Nanobody variants against an actinomycete protein

The starting design was a 119-residue nanobody set against a helix and nearby loops of its target, a protein often found in actinomycetes clustered with signal peptidase and/or RNaseHII. All structures and binding outcomes here are predictions from modeled complexes, not measurements.

Target, possibly one domain of the protein: MSAEDLENYETDMELQLYREYRDVVGLFTYVVETERRFYLANHVDLQARSADGEVYFDLTLQDAWVWDVYRSARFVKNVRVITFKDVNVEELAKSDDLELLKASDLGNDLGN

Starting nanobody: QVQLVESGGGLVQPGGSLRLSCAASGSGFIVFLMGWYRQAPGEQRESVASMDFDGGTYYADSVKGRFTISRDNAKNTVALQMNSLKPEDTAVYYCHAFVGRRGRLRLYWGQGTQVTVSS

A model of the two together, with the target as the first chain:
């Protein structure tokens, strides 16, 4: 397998993941972004906690879907994330069940 | 890193036309969707139109039949042909891209281009 063949294969996997995302995004209420992962979820519990004088975030998602090219199963019943990094949570708009157009406040905010 | 560069804004009379353009530059990424949002002073940002790599399109109800989005996948560019412009189309228009890079999903935004529809 050439380097070009491998790159084309990985590209096709990401394009198919986008199609899966497009097909499922309307099933979910929230978009959740952590430092490492992008999730869709129907239930989100985000708690700021303290241990030894440091603040961290304790995130629980239920009925979720994860953007991960390498996972065979992307629907996930429960997710727990403990992180010292910011967690962004946004409620999706209920119009047209459109893609990221309604998640404009995720990550790379406009107009900073 | 992906950068979005918009062009084509300006001042136009009601009933006139403008063509916006946006290019995604950089390497090592896949552009799943490109599109346009707009924001008028004091208003929430709203989606205007988008096109994904399969050619699927979205248009806001307020622009259907007047605006047409097109995409050149080879150049990672998107254009928005805006016809029959109305004063309520006055806003800053932001290019937007939904991008995959090394298994991660990223959202990118342009700096915006002003469109003003006035006599």
């Amino acid at each position: 397998m050439s380097a070009e063949d491998l790159e084309n294969y990985e590209t096709d996997m990401e394009l198919q993941l986008y199609r899966e995302y497009r097909d499922v995004v309307g099933l979910f209420t929230y978009v959740v972004e952590t430092e490492r992962r992008f999730y869709l979820a129907n239930h989100v519990d985000l708690q700021a906690r303290s241990a030894d004088g440091e603040v961290y975030f304790d995130l629980t998602l239920q009925d979720a879907w994860v953007w991960d090219v390498y996972r065979s199963a992307r629907f996930v019943k429960n997710v727990r994330v403990i992180t010292f990094k910011d967690v962004n949570v946004e409620e999706l708009a209920k119009s047209d069940d459109l893609e990221l157009l309604k998640a404009s406040d995720l990550g790379n905010d406009l107009g900073n | 890193q992906v950068q979005l560069v918009e062009s084509g804004g300006g001042l136009v009379q009601p009933g006139g036309s403008l063509r916006l353009s946006c290019a995604a530059s950089g390497s090592g990424f896949i552009v799943f969707l490109m599109g346009w949002y707009r924001q008028a002073p004091g208003e929430q940002r709203e989606s205007v139109a988008s096109m994904d790599f399969d050619g699927g399109t979205y248009y806001a109800d307020s622009v259907k039949g007047r605006f047409t989005i097109s995409r050149d996948n080879a150049k990672n560019t998107v254009a928005l042909q805006m016809n029959s412009l109305k004063p309520e189309d006055t806003a800053v228009y932001y290019c937007h891209a939904f991008v995959g890079r090394r298994g991660r999903l990223r959202l990118y935004w342009g700096q915006g281009t002003q469109v003003t529809v006035s006599s």

Numbering is sequential along each chain, not by an antibody scheme. The binder's I30 and F32 in CDR1 and F53 in CDR2 lay along the target helix around L15, while its D52 and D54 paired with arginines there. In CDR3, F98 and L105 both reached target W67. Swaps always refer to the binder, and each variant was built on the working design, the best so far.

F32L/Y58I/F98L was predicted to perform on a par with the starting design. In a shifted pose, the binder's L32 kept target L15, Y18 and W67, while its L98 retained only Y18. I58 in CDR2 added target L106. Losing these three rings together appeared tolerable.

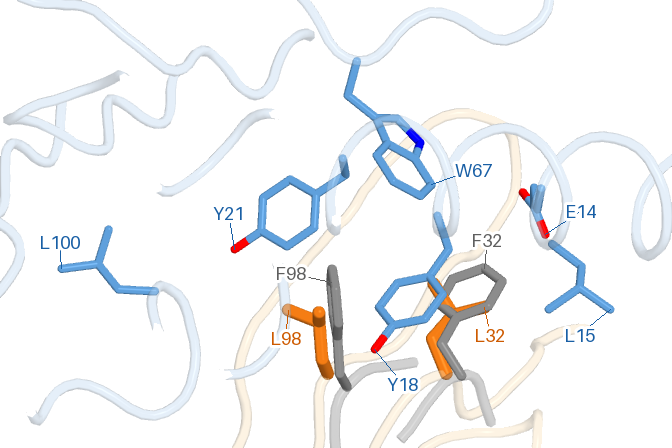
F32L and F98L near target Y18 and W67, with old side chains gray, new ones orange and target residues blue. Only one of the repeated predictions is pictured each time, with dashes for its possible hydrogen bonds; the text goes by what most predictions agree on, which may be fewer bonds.

Predicted affinity fell after D54T/H96Y, and no reliable pose emerged. Threonine could not reproduce D54's salt bridges to target R19 and R22, a plausible cost, though enlarging H96 in CDR3 may also have mattered.

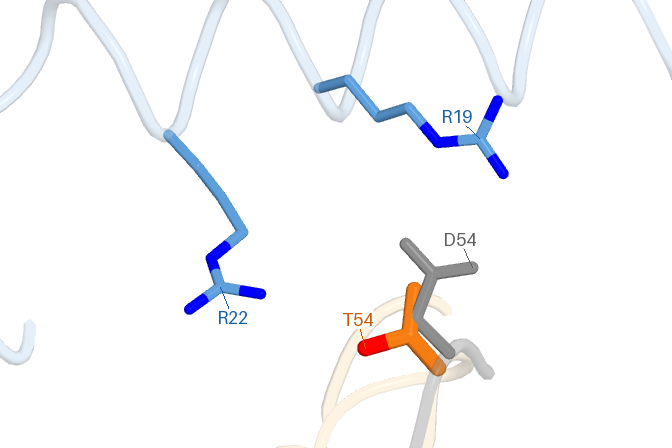
D54T beside target R19 and R22.

For I30W/D52F, computed affinity was far lower, with no convincing placement. D52 had hydrogen-bonded to target Y18 and paired with R22, and phenylalanine can do neither. Tryptophan may also have crowded the helix where I30 had met target T11, E14 and L15.

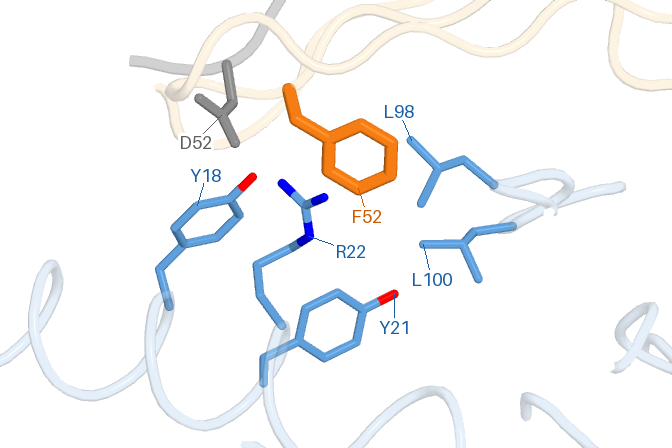
D52F near target Y18 and R22.

The modeled interface of D54E/L105M was about as good as the working design's. Glutamate preserved both salt bridges, and methionine still lay against target F38 and W67. The pose moved and the binder's D52 lost its hydrogen bond to Y18, but charge and hydrophobic character were conserved.

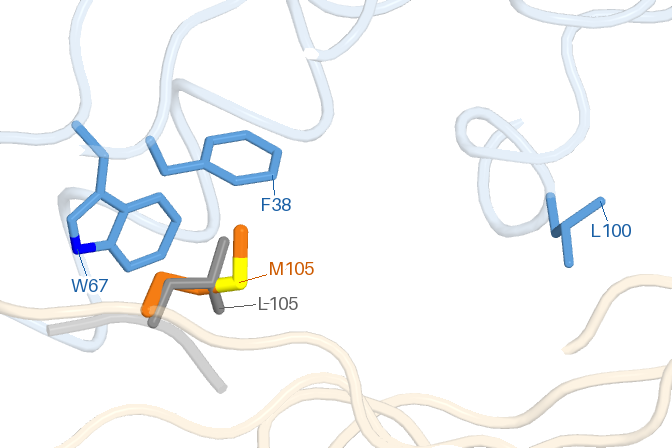
L105M beside target F38 and W67.

F32V/D52F/Y58I made a much poorer predicted binder, without a trustworthy pose. The acid at 52 was again missing, making it the leading suspect, although valine also removed the ring that had spanned target E14, L15, Y18 and W67.

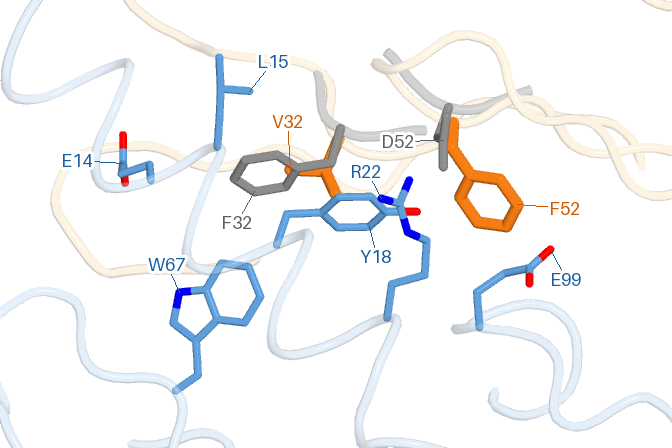
F32V and D52F laid onto the earlier design's pose, near target Y18, R22 and W67.

With F53Q/D54E/G100N in place, the binder was predicted to underperform badly, and its pose was uncertain. D54E had been tolerated before, so suspicion fell on polar glutamine where F53 had covered target L15, Y18 and R19, or on replacing the flexible G100 in CDR3.

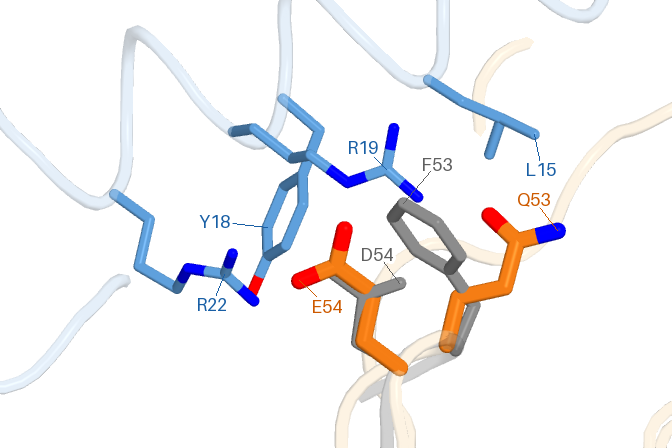
D54E and F53Q laid onto the earlier design's pose, by target L15, Y18, R19 and R22.

F53T/D54Y/R104P performed far worse in prediction and found no dependable pose. It removed a hydrophobic ring, the acid facing target R19 and R22, and the CDR3 arginine that hydrogen-bonded to target E35's backbone. Any of these could have contributed.

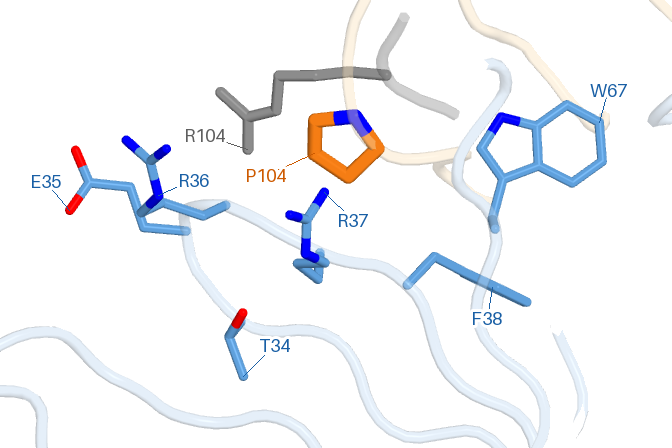
R104P beside target E35, R36 and R37.

Expected affinity dropped after F32P/F98N/R104K, again with no clear pose. Both phenylalanines had rested on target Y18 and W67. Leucines had substituted adequately, but backbone-constraining proline and polar asparagine probably suited that aromatic surface less well.

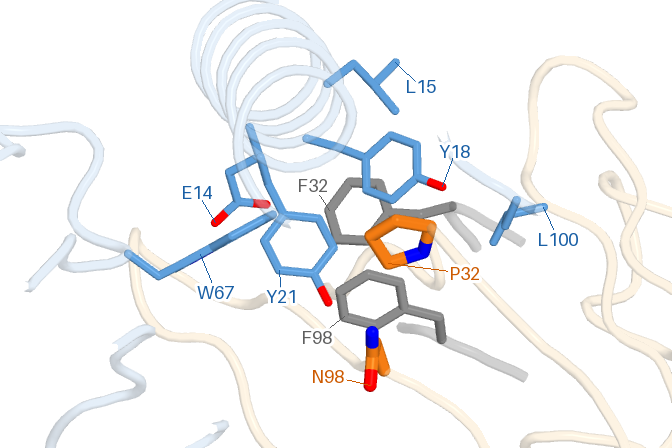
F32P and F98N near target Y18, Y21 and W67.

L33V/F53I/G103Y had higher predicted affinity and became the working design. Glycine at 103 had offered a backbone hydrogen bond to target E14, whereas tyrosine lay against target R37, D68 and Y70. The binder's V33 closed onto target Y18, and I53 kept L15 and Y18. As the pose shifted, the backbones of binder R101 and R102 bonded to target W67 and V69, respectively. Broader CDR3 engagement may explain the gain, but no swap was isolated.

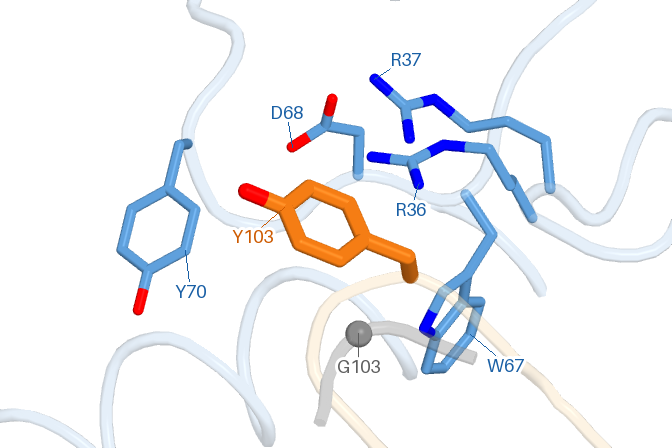
G103Y near target R37, D68 and Y70, with the old binder laid onto the new pose.

The computed interface of S50A/Y103F was roughly equal to the working design's. Phenylalanine met the same three target residues as tyrosine, suggesting that the hydroxyl was dispensable. A50 in CDR2 settled against target L100 as the pose adjusted.

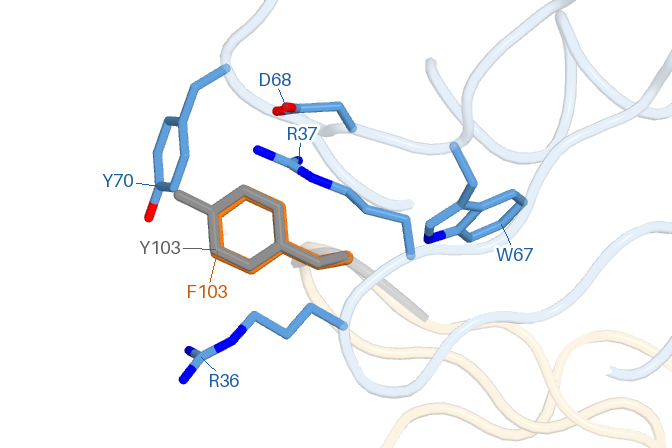
Y103F against target R37, D68 and Y70.

G28R/F98L made a better predicted binder, and both swaps were carried forward. Position 28 in CDR1 had no lasting target contact before or after. The binder's F98, by then against target L101 and A103, gave way to a leucine touching target E99. These contacts did not explain the improvement.

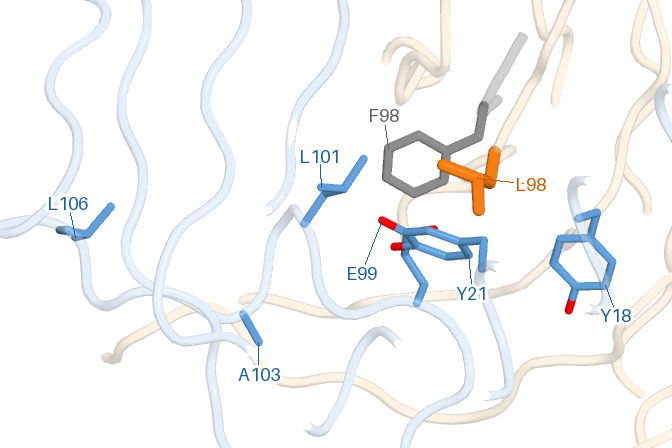
F98L near target E99, L101 and A103.

With I30T/L105M, the binder was predicted to underperform the working design. T30 traded packing on target T11 and E14 for a hydrogen bond to E14, while M105 retained target Y21, F38 and W67. The binder's S47 and S50 also lost hydrogen bonds to target D97. Reduced hydrophobic cover on the helix was one possible cause.

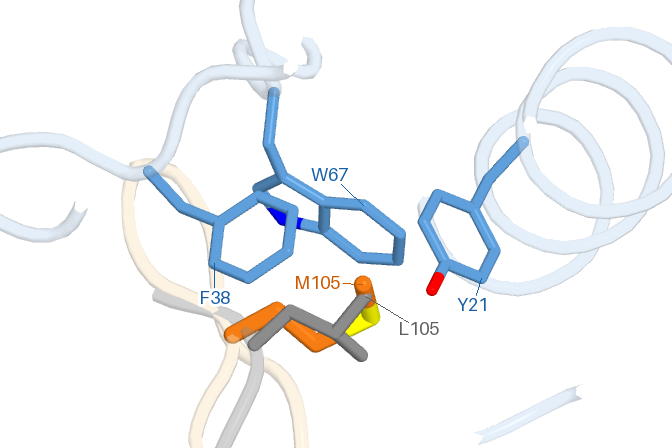
L105M against target Y21, F38 and W67.

F32V/M51I/Y103V also performed worse in the model. V32 kept target Y18 but lost E14 and W67, V103 no longer reached target R37, and I51 in CDR2 made no persistent contact. The pose shifted, and shrinking two rings at once may have left too little packing.

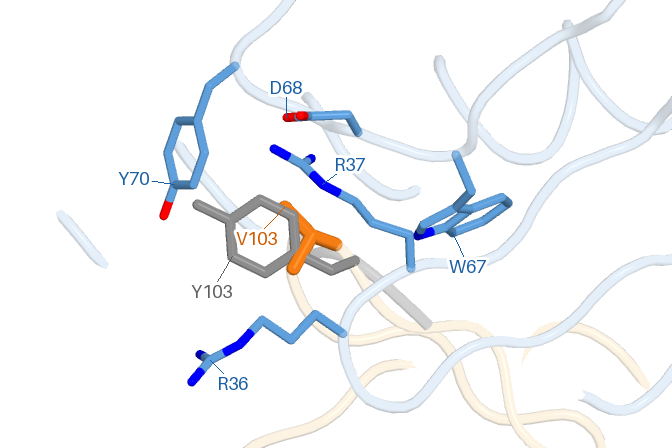
Y103V near target R37, D68 and Y70.

Predicted affinity fell sharply after D52G/G56Y/T57W. Glycine gave up the hydrogen bond to target Y18 and the salt bridge to R22. The new CDR2 rings offered little in the shifted pose: Y56 only grazed R22, and W57 found no regular partner. This again pointed to D52, without isolating it.

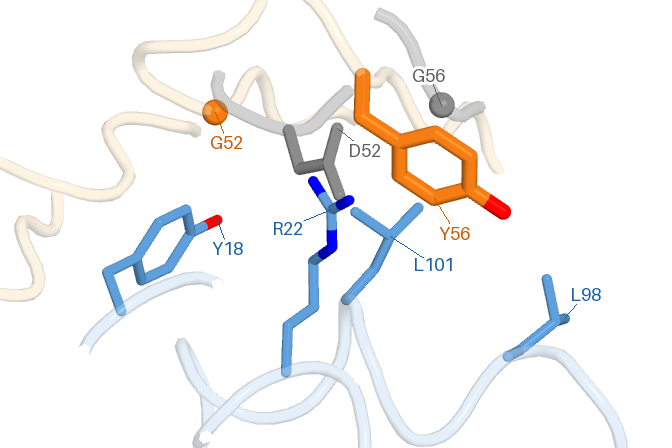
D52G and G56Y near target Y18 and R22.

For F32Y/G100E/R104K, computed affinity was similar to the working design's, though in a different pose. Y32 kept target Y18 and W67, and K104 still bonded to target E35's backbone. The binder's E100 hydrogen-bonded to W67 but sat near the like charge of target E14, effects that may have canceled.

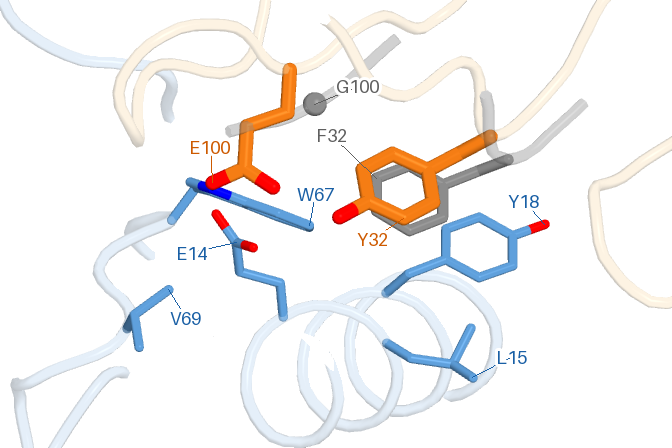
F32Y and G100E near target E14, Y18 and W67.

The modeled interface of F32Y/S50M was likewise about level. Y32 added a hydrogen bond to target E14's backbone, while M50 exchanged serine's hydrogen bond to target D97 for packing on D97 and L100. The pose moved and the binder's V33 and D52 left target L98, perhaps offsetting the additions.

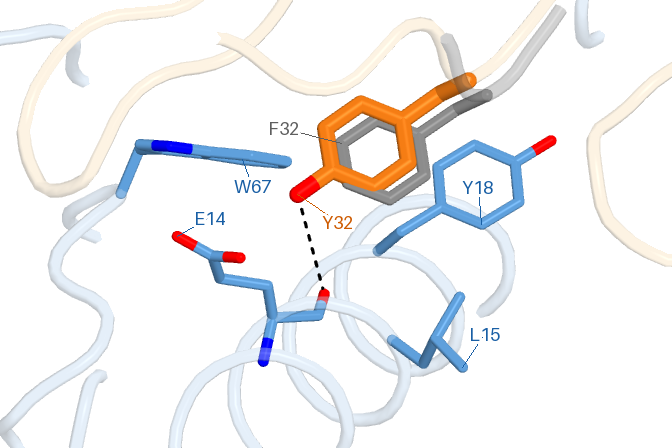
F32Y beside target E14, Y18 and W67.

I30F/Y58F/L107I gave an equivalent predicted binder. F30 kept target T11 and E14, F58 kept target D96 while exchanging D97 for L98, and I107 in CDR3 held target L101 but lost E99. Both serine bonds to D97 disappeared, suggesting that they were not essential.

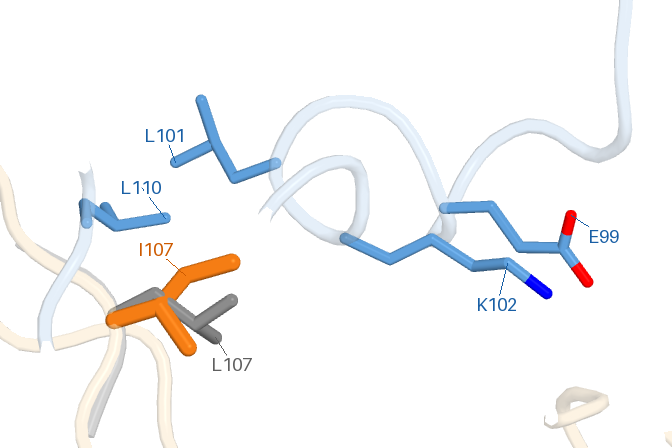
L107I near target E99 and L101.

With I30T/Y103G/R104L, the binder was predicted to match the working design. T30 hardly reached the helix and G103 surrendered the ring's contacts. However, L104 replaced a hydrogen bond to target E35 with packing on R36 and R37, and the shifted pose brought the binder's L98 onto target Y18, Y21 and F38. This repacking may have compensated.

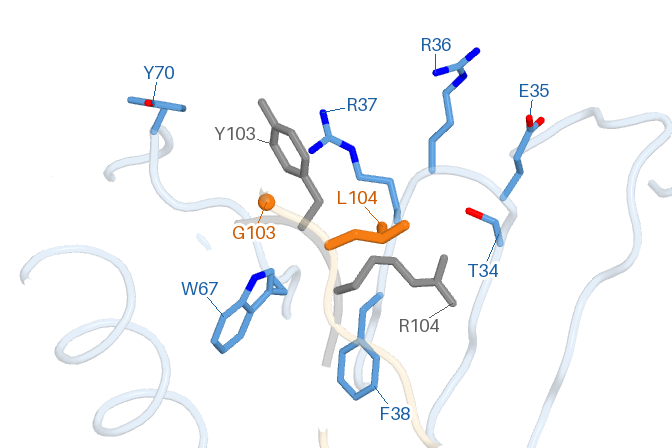
R104L and Y103G near target E35, R36, R37 and Y70.

Y58M/G100Y/L107Y performed far worse in prediction. M58 lost target D96 and D97. Y100 engaged target E14 and W67, while Y107 left target E99 and L101 for Y21, E33 and F38. Despite new hydrogen bonds, the bulkier CDR3 may have pulled the binder from a better seat on the D96 to L101 loop.

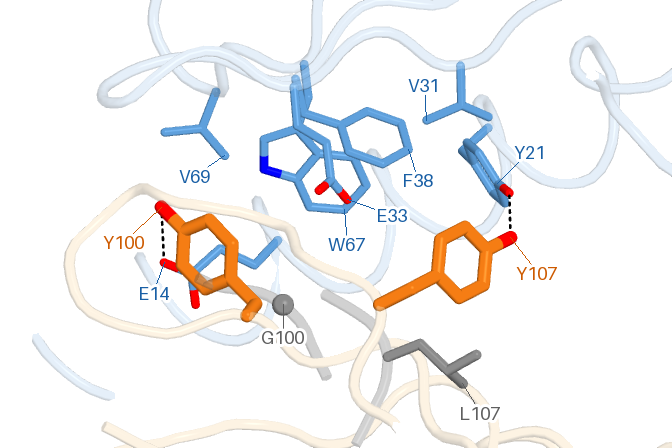
L107Y and G100Y near target E14, Y21, F38 and W67.

The best design overall carried G28R/L33V/F53I/F98L/G103Y. It was predicted to bind far better than the start, with moderate confidence in its modeled interface.

Final nanobody: QVQLVESGGGLVQPGGSLRLSCAASGSRFIVFVMGWYRQAPGEQRESVASMDIDGGTYYADSVKGRFTISRDNAKNTVALQMNSLKPEDTAVYYCHALVGRRYRLRLYWGQGTQVTVSS

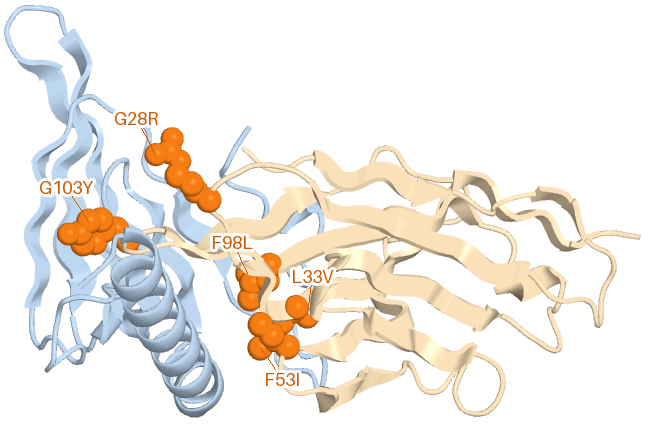
The final complex, with the target pale blue, the binder pale orange and side chains that differ from the start as orange spheres.

For this target, the predictions favored acids at binder positions 52 and 54, facing target R19 and R22. Every variant lacking D52 fared far worse, though always alongside other swaps, while 54 could accept glutamate. They also favored hydrophobic cover over target L15, Y18 and W67: phenylalanine, tyrosine or leucine at binder 32, isoleucine or phenylalanine at 53, and leucine at 105, which also reached target Y21 and F38. Valine at 33 and leucine at 98 each arrived in an improving combination.

In the best model, the binder's R101 and R102 paired with target E10, R101 also paired with E14, and their backbones bonded to target W67 and V69, although neither position was varied. A ring at binder 103 suited target R37, D68 and Y70, but was dispensable in one repacked variant. The predictions argued against removing either CDR2 acid, polar residues at 53, valine or proline at 32, and tyrosines at 100 and 107 together with methionine at 58, all judgments drawn from combined swaps.